The target is a putative 4-hydroxy-4-methyl-2-oxoglutarate aldolase from Cyanophyceae.

Target sequence: MSNLICSTSDQSILTITDLAQQKNITSSIFFDAVRFIKQQKPGVVLGLAPKRGIRKMIGVIKRTARFELIGDRPPKDANFMVNVPIGGIIAIEIGPSAGPNTPIGSIVEQSLYQQGVAGIVIGGRLRDVESIPEERSIWALGTTCCGAYGELWEEEVDCPISILGTRVTLESLIVADESGIVVSPPLTPREVEIVGKFVDADNYAQFLVQHKGMNSNDAKDKASECFGLL

Starting nanobody, with both chains numbered sequentially as shown: QVQLVESGGALVQPGGSLRLSCAASGFTFKNKDMRWYRQAPGKEREWVAGILSVGDTTSYEDSVEGRFTISRDDARNTVYLQMNSLKPEDTAVYYCTKPRRVWDFDPDNWYWGQGTQVTVSS

Folding the sequences together gives this model.
């Protein structure tokens, strides 16, 4: 790659998902970009891991659900898997008193994916892992054999939730990889363009350090100037 | 070289309004990120509002959103903070600041003005 070509993409990029199809967005770059854009640290979830073969998840939260211990309530069917928006990420909070139980096993997972769900984030455990296809994007604390019927209560759907202490709401943006999960408020198309500039600047700064011997501060300054950041 | 000079601080009654200004010099002001911080007695400096040059994006701390508005005038090298519906909790020294570098997220390394006192009391 030539250091004489400092240009941004000419393509119209409206969403984080559009950008992700064109550029390699990491959780670390996204953290820095959102922090720059919003001038506050974004939410971060550490301690969840991919439980199937897809190890990078980028998208928008389109469904949330909060579960608690059932208590004295009679069992009922959950609603969070009904009429799920296509292409969205599902985020599930399971309350601390709920023990090892989970509403997500192979049957529910299959139903969600048949409806076009792009990924699942569980603030708890995943059931029936051996029966779930490898080409799934599912992030959880761990695994369990313990189901939800008669054990958990679906308290509310499409509400603000907490995943390991981090607030997650409908329309939150998620970038997850091996380093962790970044949870961002919605970004405008203009703000998404700024994320793209951070990706380009980071790549160019790395090139300057690795192939031109530039120190990291100078490389970042030059890359920032090249791609129209500060 | 870099100078940020705040003005407009005053004593106002609760519910009142006040407009702060920050005159900038010693750098090319256009297209630079600018921020307002404040420090109440006995507390640490806290972020209040920011304005990015890229994308004309503004952002606000939760307790001031809807009440405060940050803006800029590139022709006059000035950033403003319009403060409405002032509360006693807004009493603080207000500082104008800017980062030295894009990836410098540590405010201790930034350029700071001297501050202007805002007092909200009956």
């Amino acid at each position: 790659m030539s250091n004489l070509i400092c240009s941004t993409s000419d393509q119209s990029i409206l969403t984080i998902t559009d950008l992700a199809q064109q550029k390699n967005i990491t959780s670390s770059i996204f953290f820095d970009a959102v922090r720059f854009i919003k001038q506050q640290k974004p939410g971060v979830v550490l301690g969840l891991a991919p439980k199937r073969g897809i190890r990078k998840m980028i998208g928008v939260i389109k469904r949330t659900a909060r579960f608690e211990l059932i208590g004295d309530r009679p069992p009922k069917d959950a609603n969070f898997m009904v009429n799920v928006p296509i292409g969205g990420i599902i985020a599930i909070e399971i309350g601390p008193s709920a023990g090892p139980n989970t509403p997500i096993g192979s049957i529910v997972e299959q139903s969600l994916y048949q409806q076009g769900v792009a990924g699942i984030v569980i603030g708890g455990r995943l059931r029936d892992v051996e029966s779930i296809p490898e080409e799934r994007s599912i992030w959880a604390l761990g695994t369990t054999c313990c189901g939800a019927y008669g054990e958990l209560w679906e308290e509310e759907v499409d509400c603000p939730i907490s995943i390991l202490g981090t607030r997650v709401t409908l329309e939150s943006l998620i970038v997850a990889d091996e380093s962790g999960i970044v949870v961002s408020p919605p970004l405008t198309p203009r703000e998404v363009e700024i994320v793209g500039k951070f990706v380009d600047a980071d790549n160019y700064a790395q090139f300057l350090v690795q192939h031109k011997g530039m120190n990291s501060n100078d490389a970042k300054d030059k890359a920032s100037e090249c791609f129209g950041l500060l | 070289q870099v100078q940020l000079v705040e003005s407009g601080g005053a004593l106002v009654q609760p519910g009142g309004s006040l407009r702060l200004s920050c005159a900038a010099s010693g750098f090319t002001f256009k297209n630079k990120d600018m921020r307002w911080y404040r420090q109440a007695p006995g507390k640490e400096r806290e972020w209040v509002a920011g304005i990015l040059s890229v994308g004309d994006t503004t952002s606000y701390e939760d307790s001031v959103e809807g009440r405060f508005t940050i803006s800029r005038d590139d022709a006059r090298n000035t950033v403003y903070l319009q403060m409405n519906s002032l509360k006693p909790e807004d009493t603080a020294v207000y500082y104008c600041t800017k980062p030295r570098r894009v990836w410098d997220f540590d405010p201790d390394n930034w350029y700071w003005g001297q501050g202007t006192q805002v007092t909200v009391s009956s």

All structures here are computed, and the changes in binding estimated from them have not been tested by experiment.

What does M34I+R35S+R101K+V102Y do to the starting design? Predicted binding is much weaker, and the mutant cannot be placed reliably on the target. Originally, binder Arg35 hydrogen-bonds to target Gln39, which binder Met34 only grazes. In CDR3, Arg101 forms a salt bridge with target Asp221, and Val102 nestles among target Phe36, Phe198, Ser224, Leu229 and Leu230. Serine may be too short for the hydrogen bond and tyrosine too large for that mostly nonpolar site, but their effects cannot be separated.

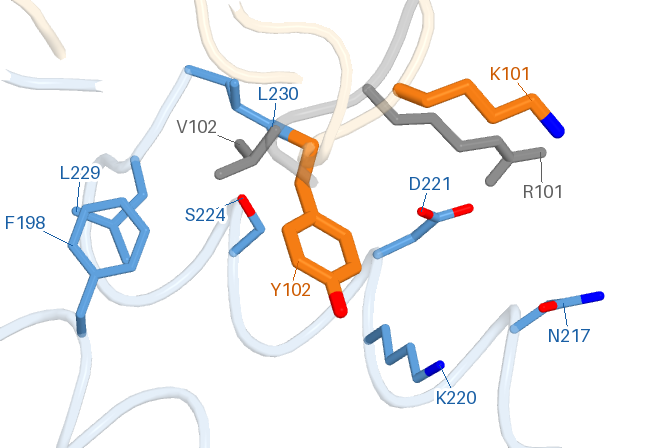
V102Y and R101K, with old side chains gray and new ones orange, near target residues in blue, including Phe198, Asp221 and Leu229. The close-ups each come from a single predicted structure, whose polar contacts are dashed; a bond that most other predictions lack is treated as absent in the text.

How does N31W+K32M+G55E+S59T fare? It too gives far weaker predicted binding, with no dependable pose. In the starting design, Asn31 and Lys32 of CDR1 brush target Leu230, while in CDR2 the Gly55 backbone hydrogen-bonds to target Arg190 and Ser59 rests against target Lys38. Glutamate might seem a good partner for arginine, but glycine permits backbone shapes that other residues resist. Losing that freedom is one possible cause.

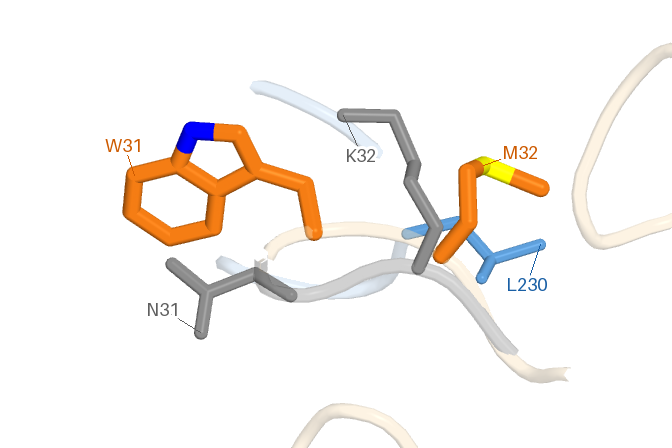
N31W and K32M near target Leu230, with the mutant overlaid on the earlier pose.

What about N31D+I51Y+L52Y+R101K? Binding is again predicted to be much weaker, and no convincing complex emerges. Binder Leu52 normally lies against target Phe36 and Ile37, a good match of nonpolar surfaces, while binder Ile51 hardly reaches target Gln39. Adjacent tyrosines could crowd this part of CDR2, although the new charge near target Leu230 or the altered partner for target Asp221 may also contribute.

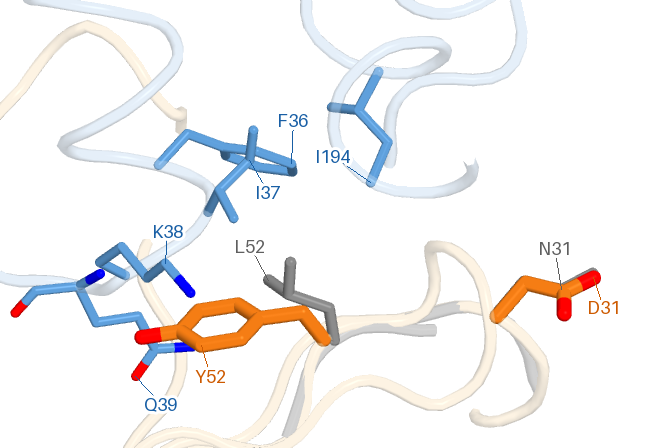
L52Y and N31D overlaid on the earlier pose, with target residues including Phe36, Ile37 and Ile194.

How does the design respond to R35K+I51L+S59H+F105M? Predicted binding weakens sharply, leaving the pose uncertain. The first three substitutions alter residues that meet target Gln39 and Lys38, and the fourth removes a CDR3 ring lying against target Asp32 and Arg35. Lysine keeps arginine's charge without its hydrogen-bonding geometry, and methionine is nonpolar but lacks phenylalanine's flat face. Either difference could matter.

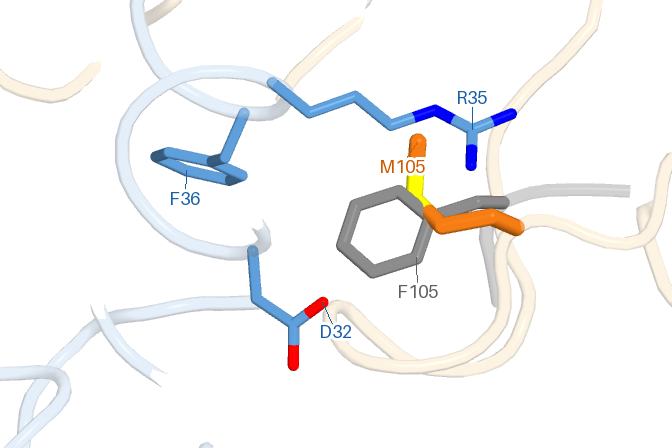
F105M beside target Asp32, Arg35 and Phe36.

What happens with D33F alone? The prediction is weaker binding. Asp33 in CDR1 sits against target Phe36, so pairing aromatic rings looks reasonable, yet the mutant has no trustworthy placement. The space may be too tight for a ring, or the aspartate may help shape its own loop.

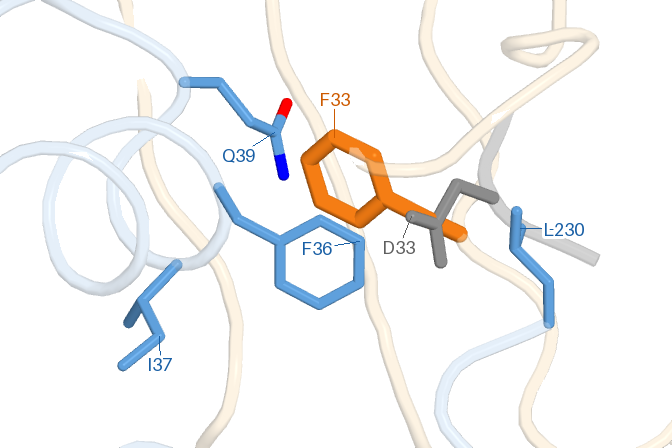
D33F with target Phe36, Ile37, Gln39 and Leu230.

And what of F105W? Predicted binding is about the same, so the starting sequence remains the working design. Binder Phe105 touches target Asp32 and Arg35, whereas tryptophan touches target Arg35 and Phe36. The position seems to accommodate a larger aromatic ring, trading contacts for no clear benefit.

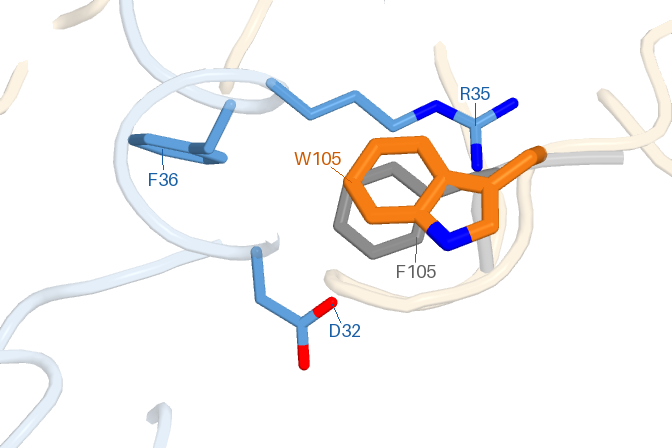
F105W next to target Asp32, Arg35 and Phe36.

Where does N31T+L52W+V102I+W103P lead? To far weaker predicted binding, without a reliable pose. Trp103 in CDR3 ordinarily spans target Asp32, Phe198, Ala201 and Lys220. Proline cannot cover such a surface and also constrains the backbone, making it a plausible culprit. However, binder positions 52 and 102 both grow beside target Phe36, and position 31 changes near target Leu230, so the cause stays open.

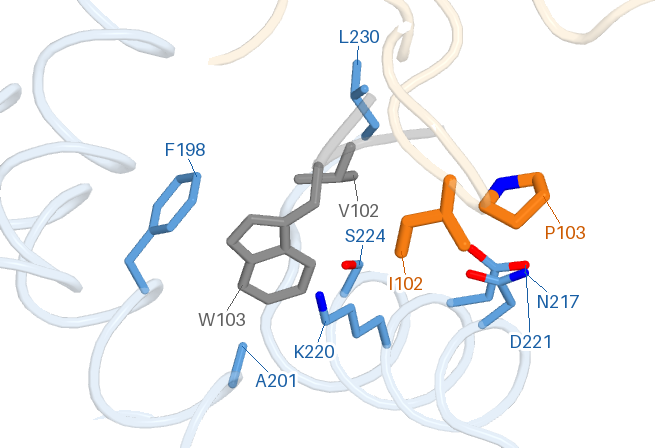
V102I and W103P overlaid on the earlier pose, with target residues including Phe198, Ala201 and Lys220.

What is the effect of T57V? Predicted binding is stronger, and this mutant becomes the working design. Thr57 in CDR2 leans on target Glu191; valine keeps that contact and also meets target Arg190. The substitution exchanges a hydroxyl for a methyl group with little change in size. Charged side chains have nonpolar stems, and valine probably suits those stems better.

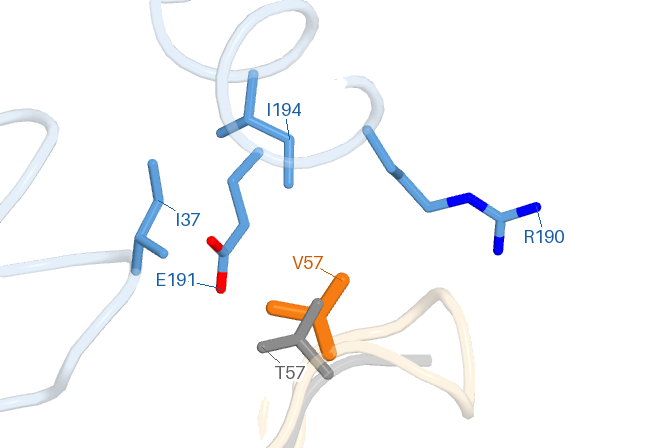
T57V with target Ile37, Arg190, Glu191 and Ile194.

With Val57 in place, what does V102P do? It makes predicted binding much weaker. Proline meets the same target residues as valine, namely Phe36, Phe198, Ser224, Leu229 and Leu230, but neighboring binder Trp103 loses the hydrogen bond it makes to target Asp32 in the working design. That loss need not explain so large an effect. Proline may strain CDR3 even while its own contacts look intact.

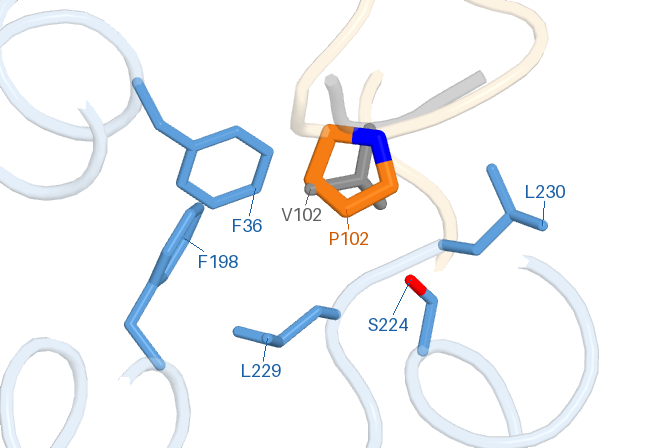
V102P among target Phe36, Phe198, Ser224, Leu229 and Leu230.

How does N109D compare with the working design? Predicted binding is essentially unchanged, and the substitution is set aside. Neither asparagine nor aspartate at this CDR3 position keeps contact with the target, so the added negative charge apparently finds little there to attract or repel.

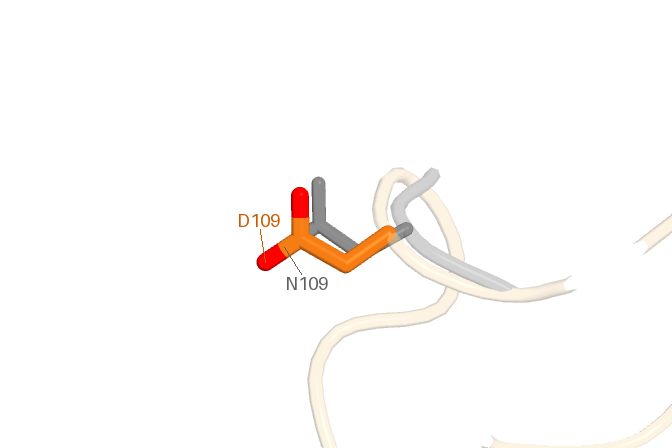
N109D, with no target residue near enough to show.

What comes of K30R+K32R+N109D+W110Y? Stronger binding is predicted, and all four substitutions join the working design. Binder Arg32 rests on target Leu230, as Lys32 does just before the change, while binder positions 30, 109 and 110 have no lasting target contact before or after. The contacts do not explain the gain. Since N109D alone makes little difference, the other substitutions or the combination presumably account for it.

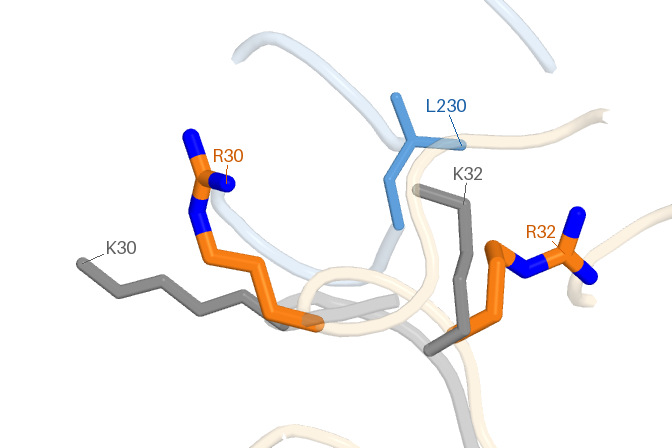
K32R and K30R with target Leu230.

How does D104S turn out? Predicted binding is weaker, so Asp104 stays. Neither side chain at this CDR3 position engages the target consistently, but contacts shift elsewhere. Binder Asp56 gains a salt bridge to target Arg190, while binder Val57 loses touch with target Glu191 and binder Val102 with target Phe198. Asp104 may support the loop's shape, and the new salt bridge apparently does not offset the lost packing.

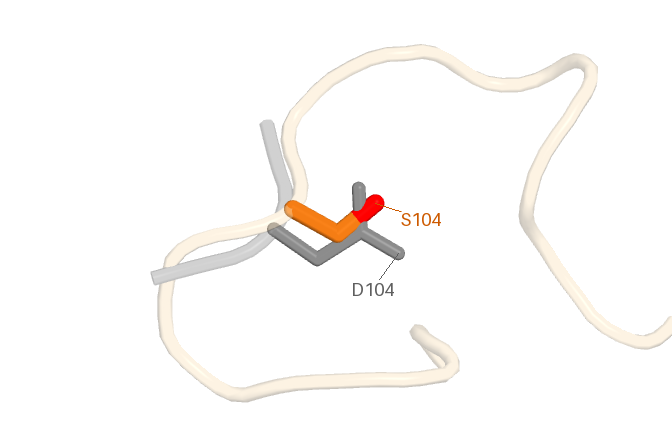
D104S, with no target residue within drawing distance.

What follows from F29S? This mutant has stronger predicted binding and becomes the working design. Position 29 in CDR1 holds no steady contact as either residue. Elsewhere, binder Arg30 gains a salt bridge to target Glu225, binder Ser53 meets target Leu230, and binder Val54 meets target Phe36. Meanwhile, binder Arg32 leaves target Leu230, and binder Trp103 loses its hydrogen bond to target Asp32, suggesting that this bond is dispensable. Removing the bulky ring may let the loops settle differently, bringing the previously introduced Arg30 into play.

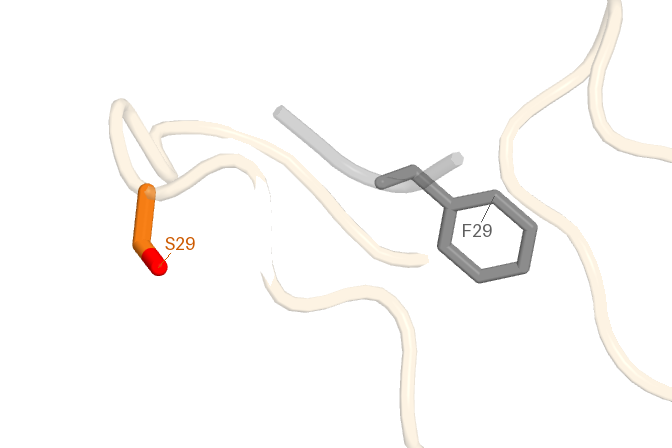
F29S, with the earlier binder overlaid on the new pose and no target residue close enough to show.

What does W103E bring? Predicted binding becomes far weaker, and the mutant is discarded. Binder Trp103 covers target Phe198 and Ala201 and touches target Asp32 and Lys220, whereas the glutamate mutant cannot be positioned with confidence. Glutamate could in principle pair with that lysine, but it removes a broad nonpolar face and puts negative charge near the aspartate. This single substitution suggests that the ring is an anchor.

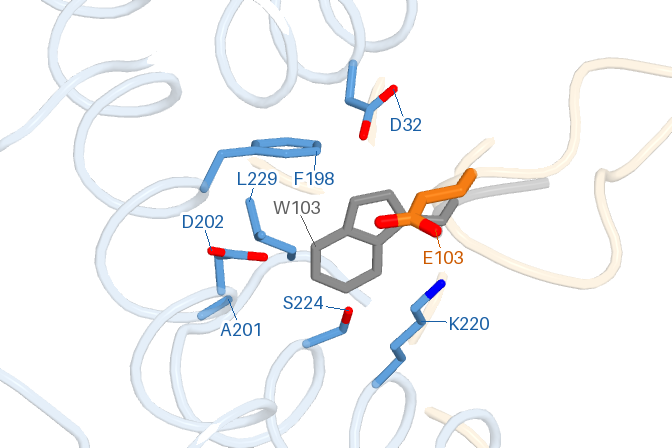
W103E with target residues including Asp32, Phe198, Ala201 and Lys220.

The best design overall carries F29S+K30R+K32R+T57V+N109D+W110Y. Its predicted binding is much stronger than that of the starting nanobody, and its interface is modeled with confidence.

Final sequence: QVQLVESGGALVQPGGSLRLSCAASGFTSRNRDMRWYRQAPGKEREWVAGILSVGDVTSYEDSVEGRFTISRDDARNTVYLQMNSLKPEDTAVYYCTKPRRVWDFDPDDYYWGQGTQVTVSS

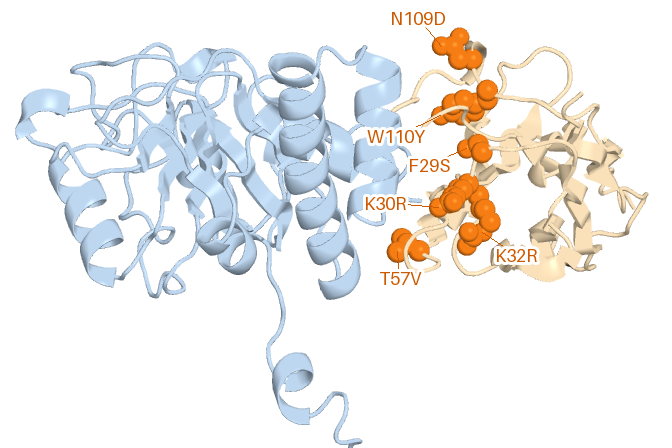
The final complex, with the target pale blue, the binder pale orange and side chains that differ from the start as orange spheres.

The predictions favor a binder that covers the target's nonpolar surface around Phe36, Ile194, Phe198 and Leu229. In CDR3, that means a compact valine at 102, a broad tryptophan at 103 and an aromatic ring at 105, where phenylalanine and tryptophan serve about equally. CDR2 adds nonpolar Leu52 and Val54, with valine preferred over threonine at 57, against target Arg190 and Glu191.

Polar contacts surround this patch in the favored model, although none is tested in isolation. Binder Arg30 and Arg101 pair with target Glu225 and Asp221, respectively. Binder Arg35 and framework Trp47 hydrogen-bond to target Gln39, and the backbone of binder Gly55 does so to target Arg190. Away from direct contact, the predictions prefer serine to phenylalanine at binder position 29 and aspartate to serine at 104, perhaps through loop shape. They argue against proline at 102, glutamate at 103 and phenylalanine at 33. Large aromatics at 52 or 102 also call for caution, though that evidence comes only from combined substitutions.